# Antibody Fv mutants against a PadR-family regulator

Target, a PadR-family transcriptional regulator from Bacillota (possibly one domain): MKSNPLTESTFYILLALASEPLHGYGIIKKVELLSENTIILAAGTLYGALENLKKSHLVDQMLIQDNSRRKVYQITDTGLEVLSHDYLRMKKLCLIAESILKKGEK

Starting Fv, numbered sequentially along each chain: VH: QVQLQESGPGLVKPSETLSLTCSVSGGSIIGYLWTWIRQPPGKGLEWVGYIYFSGKTTYNPSLKSRITISVAPSKNHFSLELTSMTAADTAVYYCARLPQSPRRGDSYWGQGTLVTVSS VL: DIVMTQSPVSLPVTPGEPASISCNSSQSLVYDDGDSGLDWYLQKPGQSPKLMIYLASNRAFGVPDRFSGSGSGTDFTLKISRVEAEDVGVYYCMQSYSLPITFGPGTRVDIK

Predicted starting complex, target first:
Amino acid sequence: MKSNPLTESTFYILLALASEPLHGYGIIKKVELLSENTIILAAGTLYGALENLKKSHLVDQMLIQDNSRRKVYQITDTGLEVLSHDYLRMKKLCLIAESILKKGEK
Amino acid sequence: QVQLQESGPGLVKPSETLSLTCSVSGGSIIGYLWTWIRQPPGKGLEWVGYIYFSGKTTYNPSLKSRITISVAPSKNHFSLELTSMTAADTAVYYCARLPQSPRRGDSYWGQGTLVTVSS
Amino acid sequence: DIVMTQSPVSLPVTPGEPASISCNSSQSLVYDDGDSGLDWYLQKPGQSPKLMIYLASNRAFGVPDRFSGSGSGTDFTLKISRVEAEDVGVYYCMQSYSLPITFGPGTRVDIK
């Protein structure tokens, strides 16, 4: 039931697909944008991650496509749940760290 | 069970704007792509456009300049505005969730609402 | 735009006998994984369309197994092994492979 934290690249892939359905190159570019160019995905790494996410039912190929030559991906309900859970985990960690690292406003 | 229901005026004057809302119940708008389709009386089906739950839209090029589709996830609604209506726009308008992916191949349609353009 | 055609335009049927409807696309609908982006809908009189088959051959939830879809690429067939009175209406094929989404003109199935 409970899974490990998402890798950083997987988090950004799911986040990109939560914003819009994208083909593979579009995912690479969106991840670059969202991560402020700290995450640069090679095509092989991306498609390996997408295959794993499809097997886990977190993403799927969209049946309605806007370009007949490119496979378009979308996040699923389960993928959104997993993404949201990991977001909440990190938000909780940030709140805990803040209470120790930022002792007041000085 | 997911259910869709169109609402809006059944009569629109020429040159005015049609405004329809689709209410989704029994499921969430989030995570899906939502579609408007129309059918002139006695004729076939025409895709109007769709909207992703995040707000990204795609429109039929034949209607593109006149269409606005929007989504209100907090209200579980999505809507259609079609400007500059003419008699050619008289149709039954459906909202729908078409098959999303190979594993999500279910489909849900509203009952449809007849919109007549008449002076 | 991908043009969808259907034949026949009208199909009078006798209950208990088989029926077959054809749909053709002006371009291939085959995705990279080998599936075809072709769906079949039935619109019964006075009702909204109901999904029968998706991806050319998958029956939608609740659709009786007397309905089957076949074909790939540009040529697709919907078959009803034994027609029942409740199967009357207009059958549309729809492609979602390429935008804009387009529908066939419909095949009207009626009891003789």

All structures and outcomes here were computed, and none was tested experimentally.

## 1. VH Y52W + S101T

VH Tyr52, in CDR-H2, hydrogen-bonded to the target's Leu17 backbone and lay against Ser19, Glu20 and Pro21. VH Ser101, in CDR-H3, hydrogen-bonded to target Asp60. Due to these mutations, the predicted interaction was reinforced, and this mutant became the working design.

VH Trp52 bonded to the target's Ala18 backbone and spanned Glu20, Pro21 and Gln74. VH Thr101 kept its bond and also reached target Gln74. The larger ring and extra methyl probably covered more surface, though either could have driven the gain.

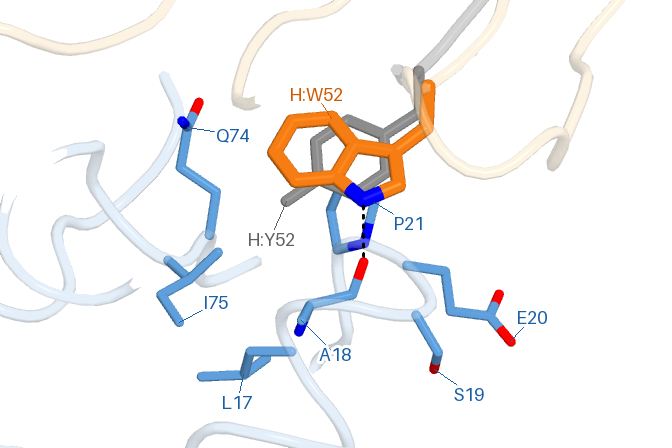
VH Y52W near target Ala18, Pro21 and Gln74, with the old side chain gray, the new one orange and target residues blue. Each close-up shows one of several predicted models, with close polar atoms joined by dashes; some don't hold up in repeat predictions, and the text doesn't count them.

## 2. VH L33I + F53Y

VH Leu33 (CDR-H1) rested on target Met62, and VH Phe53 (CDR-H2) on target Leu80. With these mutations, the Fv was predicted to bind far less strongly, and both were dropped.

The complex could not be modelled reliably, leaving the cause open. Isoleucine's branching or tyrosine's hydroxyl may have suited these nonpolar contacts poorly.

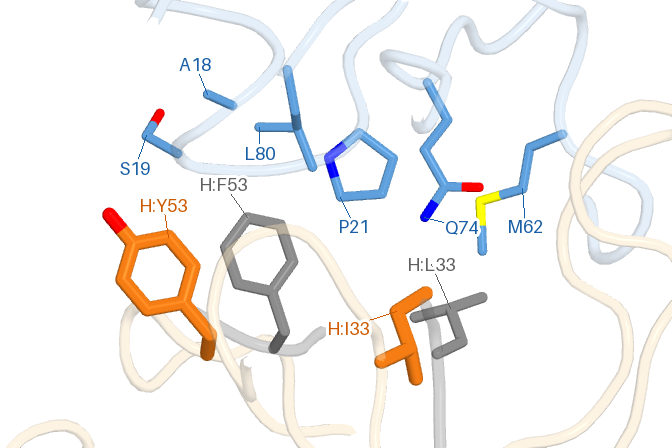
VH L33I + F53Y with target Met62 and Leu80.

## 3. VH Q100L + P102I

In CDR-H3, VH Gln100 made a backbone hydrogen bond with target Leu63, against which VH Pro102 packed. The pair strengthened predicted binding and entered the working design.

VH Leu100 kept the bond, while VH Ile102 packed against target Gln61 and paired with its backbone. Replacing proline frees a backbone NH, which plausibly helped the loop join the target strand, although leucine may also have contributed.

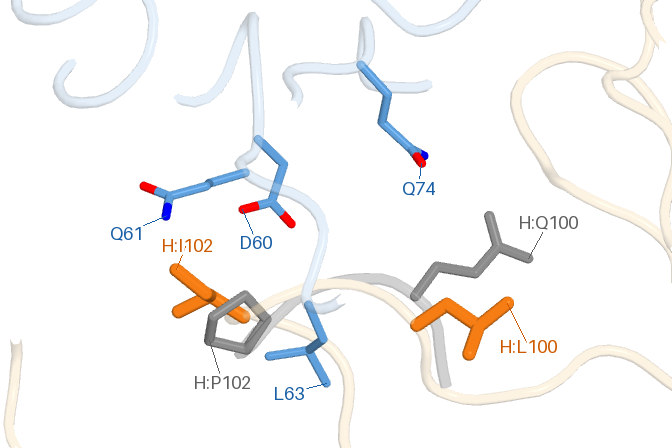
VH Q100L + P102I beside target Gln61 and Leu63.

## 4. VH R104S + VL Y97F

VH Arg104 had no consistent target contact. VL Tyr97, in CDR-L3, packed on target Gln65 and hydrogen-bonded to it, including backbone to backbone. These mutations were expected to lower affinity sharply and were not kept.

VH Ser104 also lacked steady contacts, and VL Phe97 retained only the packing. The lost bonds, or the loss of positive charge from CDR-H3, may have been responsible.

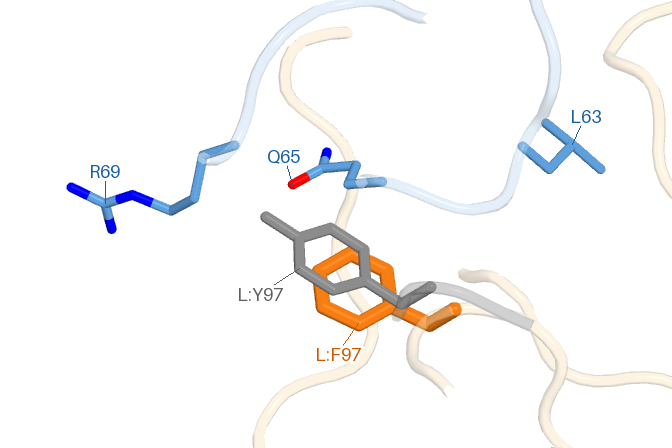
VL Y97F near target Gln65 and Arg69.

## 5. VH F53L + P99L

VH Phe53 lay against target Leu80, while VH Pro99 in CDR-H3 only grazed target Leu63. Once both became leucine, predicted affinity fell steeply, so the working design stood.

No dependable binding geometry emerged. Losing the aromatic face or proline's restraint on the loop could have been the cause.

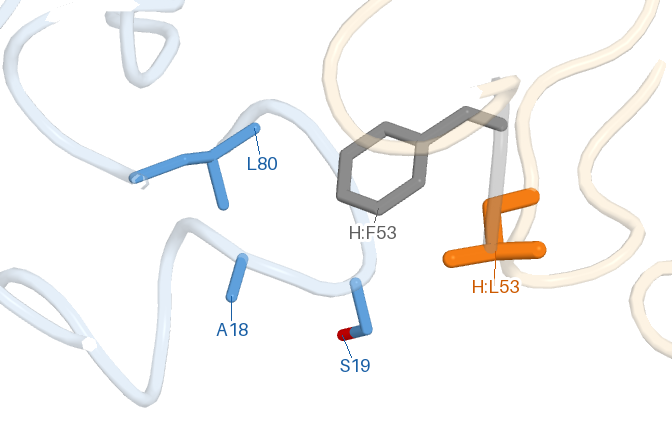
VH F53L near target Ala18 and Leu80.

## 6. VH G31M + VL Y31H

Both positions lie in CDR1 loops. VH Gly31 brushed target Gln74, Ile75 and Leu80. VL Tyr31 bonded to the target's Leu63 backbone and packed on Leu63 and Gln65. Due to these mutations, the modelled interaction was severely undermined, and they were discarded.

VH Met31 reached target Asp77 and Leu80, but VH Phe53 lost Leu80, suggesting competition for space. The smaller VL His31 kept the bond but no longer covered target Gln65.

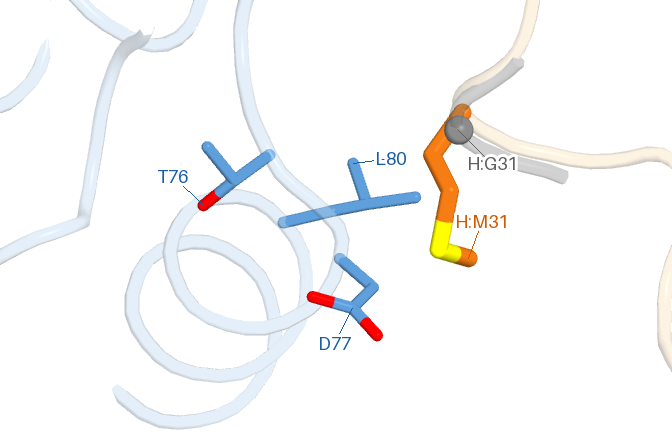
VH G31M beside target Asp77 and Leu80.

## 7. VH L100I + T101S

VH Leu100 paired with the target's Leu63 backbone. VH Thr101 bonded to target Asp60 and packed on Asp60, Met62 and Gln74. Edited this way, the Fv was predicted to bind much more weakly, and the mutant was set aside.

VH Ile100 now paired with target Ile64, VH Ser101 paired with target Leu63, and VH Ile102 left target Gln61. CDR-H3 appeared to have slipped out of register, perhaps because branching near the backbone changed at both positions.

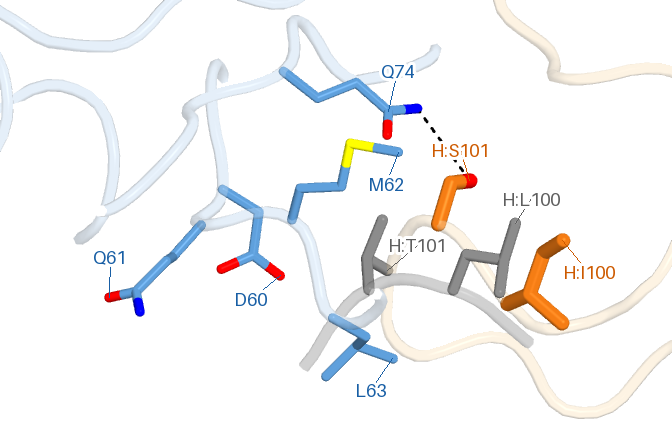
VH L100I + T101S along target Asp60 to Leu63.

## 8. VH P99S + R103G

VH Pro99 skimmed target Leu63. VH Arg103 hydrogen-bonded to target His57 and formed a salt bridge with Asp60. The pair weakened predicted binding and was not adopted.

VH Ser99 stayed marginal, and VH Gly103 made no steady contact. The missing charge pair was a likely cost, possibly compounded by a floppier loop.

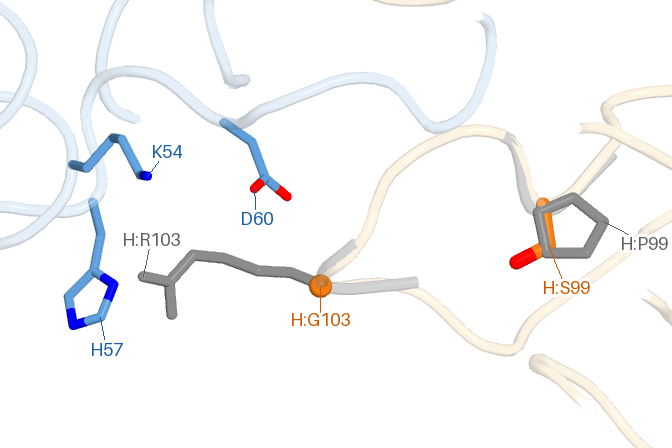
VH P99S + R103G with target His57 and Asp60.

## 9. VH T101V + VL Y31F

VH Thr101 hydrogen-bonded to target Asp60, and VL Tyr31 to the target's Leu63 backbone. These mutations were expected to lower affinity greatly, and neither was retained.

Both replacements preserved the packing but lost the hydrogen bond. Since shape hardly changed, at least one of the hydroxyls probably mattered.

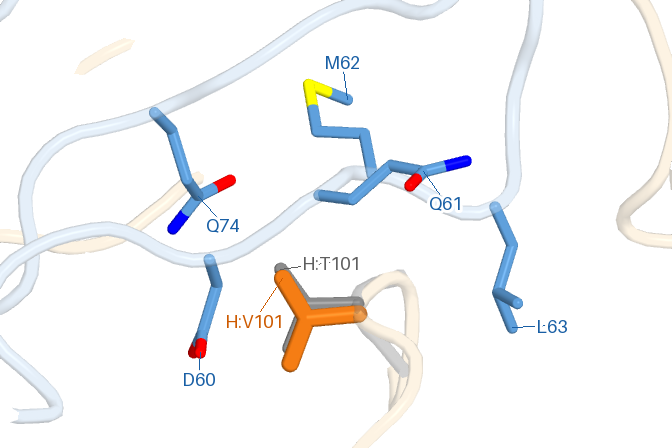
VH T101V near target Asp60, Met62 and Gln74.

## 10. VH L100N + T101E + R104K

VH Leu100 held the target's Leu63 backbone, VH Thr101 bonded to target Asp60, and VH Arg104 had no regular partner. With all three modified, predicted affinity dropped heavily, and the working design remained.

VH Asn100 bonded to target Gln74, VH Glu101 formed a salt bridge with target Lys71, and VH Lys104 stayed unengaged. Glutamate may have been repelled by target Asp60, displacing the loop; VH Ile102 also lost its backbone bond to target Gln61.

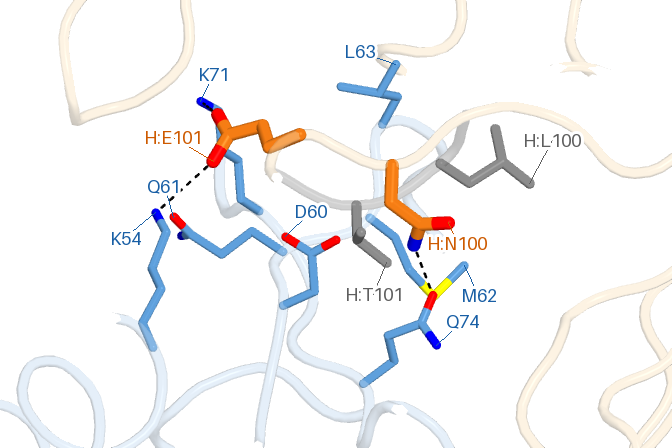
VH L100N + T101E near target Asp60, Lys71 and Gln74, with the old binder overlaid on the new pose.

## 11. VH R104S + G105R + VL Y97F

Neither VH Arg104 nor VH Gly105 touched the target consistently, while VL Tyr97 bonded to and packed on target Gln65. Due to these mutations, the predicted interaction was reinforced, and all three joined the working design.

VL Phe97 kept the backbone bond to target Gln65 and added packing on Arg69. VH Ser104 just brushed target Asp60. Only VH G105R distinguished this mutant from mutant 4, so it made the difference, yet VH Arg105 had no steady contact. It may have restored the loop's charge or altered its shape.

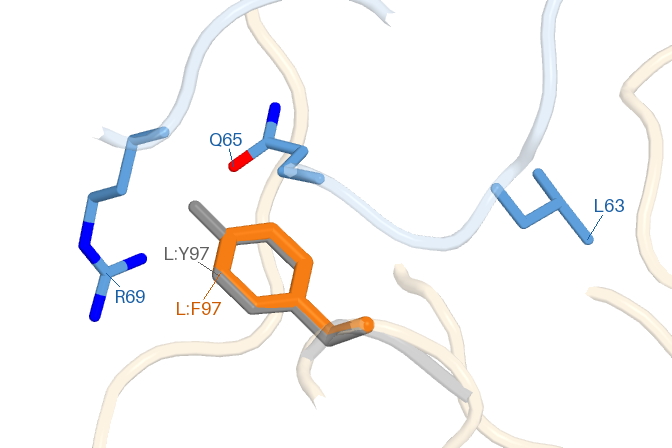
VL Y97F with target Leu63, Gln65 and Arg69.

## 12. VH L33F + S54T

VH Leu33 packed on target Met62. VH Ser54, in CDR-H2, touched target Ser19 and bonded to its backbone. So edited, the Fv was predicted to bind about as strongly, and the working design was unchanged.

VH Phe33 additionally reached target Pro21 and Gln74, without evident benefit. VH Thr54 kept the bond, as its hydroxyl would allow.

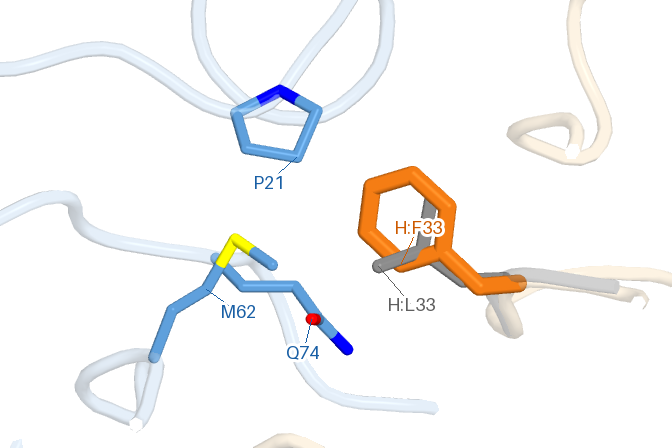
VH L33F among target Pro21, Met62 and Gln74.

## 13. VH S54Y + VL F97L

VH Ser54 bonded to the target's Ser19 backbone. VL Phe97 packed on target Gln65 and Arg69 and paired with the Gln65 backbone. The mutations weakened predicted binding and were dropped.

VH Tyr54 left target Ser19 for Leu80, and VH Trp52 lost its bond to target Ala18, suggesting that the bulk disturbed CDR-H2. VL Leu97 held target Gln65 but fell short of Arg69.

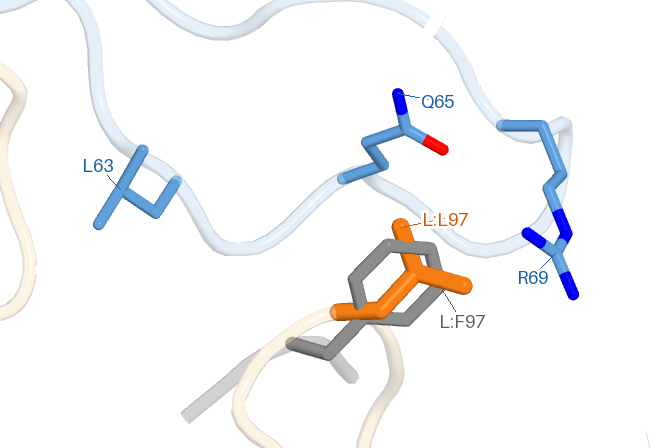
VL F97L near target Gln65 and Arg69.

## 14. VH I102L + R103G

VH Ile102 paired with and packed on target Gln61, while VH Arg103 engaged target His57 and Asp60. These mutations were expected to lower affinity and were not carried forward.

VH Leu102 preserved its contacts and added target Leu63, but VH Gly103 kept only a backbone bond to target Asp60. As in mutant 8, the missing arginine side chain was the likelier cost.

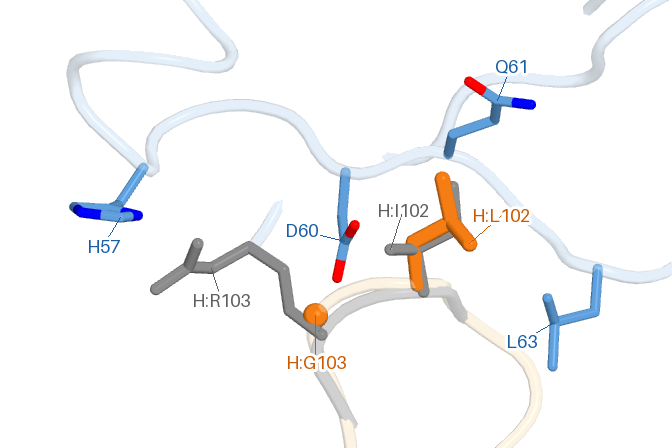
VH I102L + R103G beside target His57, Asp60 and Gln61.

## 15. VH Y50G + W52H + R103H

VH Tyr50 grazed target Met62 and Ile64. VH Trp52 bonded to the target's Ala18 backbone and covered Glu20, Pro21, Gln74 and Ile75. VH Arg103 engaged target His57 and Asp60. After these substitutions, predicted affinity fell sharply, and the working design was kept.

VH Gly50 made no steady contact, and VH His52 retained only target Pro21. VH His103 still touched both partners and bonded to the target's Lys54 backbone, so lost aromatic bulk in CDR-H2 seemed the main cause.

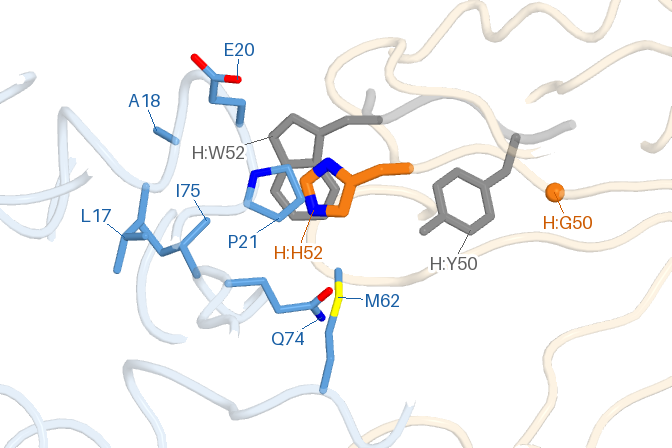
VH Y50G + W52H with target Ala18, Pro21, Met62 and Gln74.

## 16. VH F53V + VL D32S

VH Phe53 rested on target Leu80, and VL Asp32 in CDR-L1 lightly touched target Lys71. Due to these mutations, the predicted interaction was undermined, and neither was kept.

VH Val53 was apparently too short to reach target Leu80. VL Ser32 remained marginal, though removing a negative charge near lysine may also have hurt.

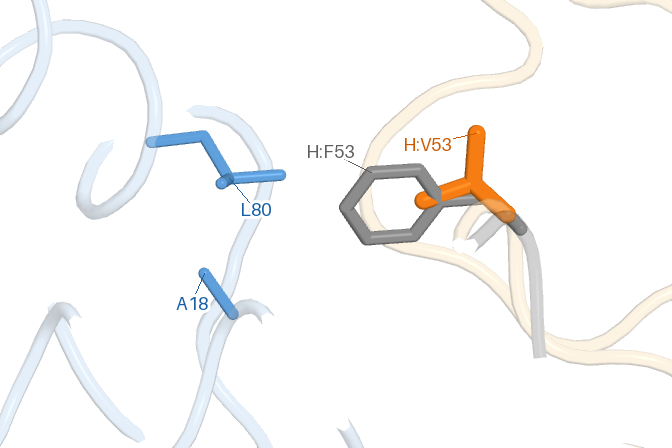
VH F53V near target Ala18 and Leu80.

## Final design and target preferences

Mutant 11 was the best overall, with a confidently modelled interface and much stronger predicted binding than the starting Fv. It carried VH Y52W + Q100L + S101T + P102I + R104S + G105R and VL Y97F.

Final sequence: VH: QVQLQESGPGLVKPSETLSLTCSVSGGSIIGYLWTWIRQPPGKGLEWVGYIWFSGKTTYNPSLKSRITISVAPSKNHFSLELTSMTAADTAVYYCARLPLTIRSRDSYWGQGTLVTVSS VL: DIVMTQSPVSLPVTPGEPASISCNSSQSLVYDDGDSGLDWYLQKPGQSPKLMIYLASNRAFGVPDRFSGSGSGTDFTLKISRVEAEDVGVYYCMQSFSLPITFGPGTRVDIK

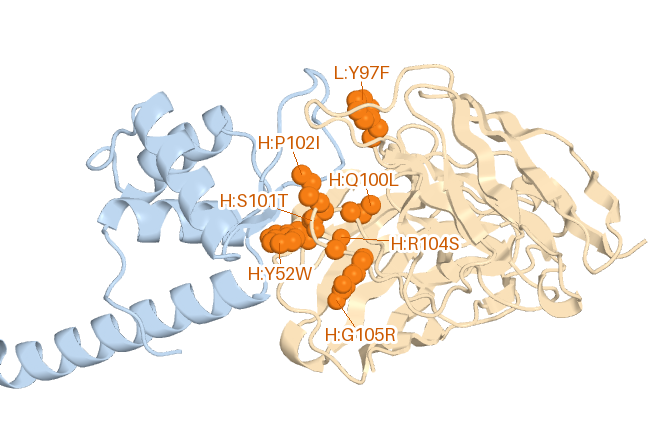
The final complex, with the target pale blue, the binder pale orange and changed side chains as orange spheres.

The predictions favored backbone pairing along target Gln61 to Gln65, supplied by VH Leu100, VH Ile102, VL Ser96 and VL Phe97. Target Asp60 and His57 were best served by VH Thr101 and Arg103, and the target's Leu63 backbone by the VL Tyr31 hydroxyl. In CDR-H2, they favored tryptophan at VH 52 over target Pro21, phenylalanine at VH 53 against target Leu80, and a small hydroxyl side chain at VH 54 for target Ser19. VL 97 suited an aromatic ring, with phenylalanine succeeding only alongside VH Arg105.

The models argued against removing those hydroxyls, shrinking the aromatics, adding bulk at VH 31, placing glycine at VH 103 or shifting the CDR-H3 register. Because mutations came in groups, most of these single-position preferences remained inferences.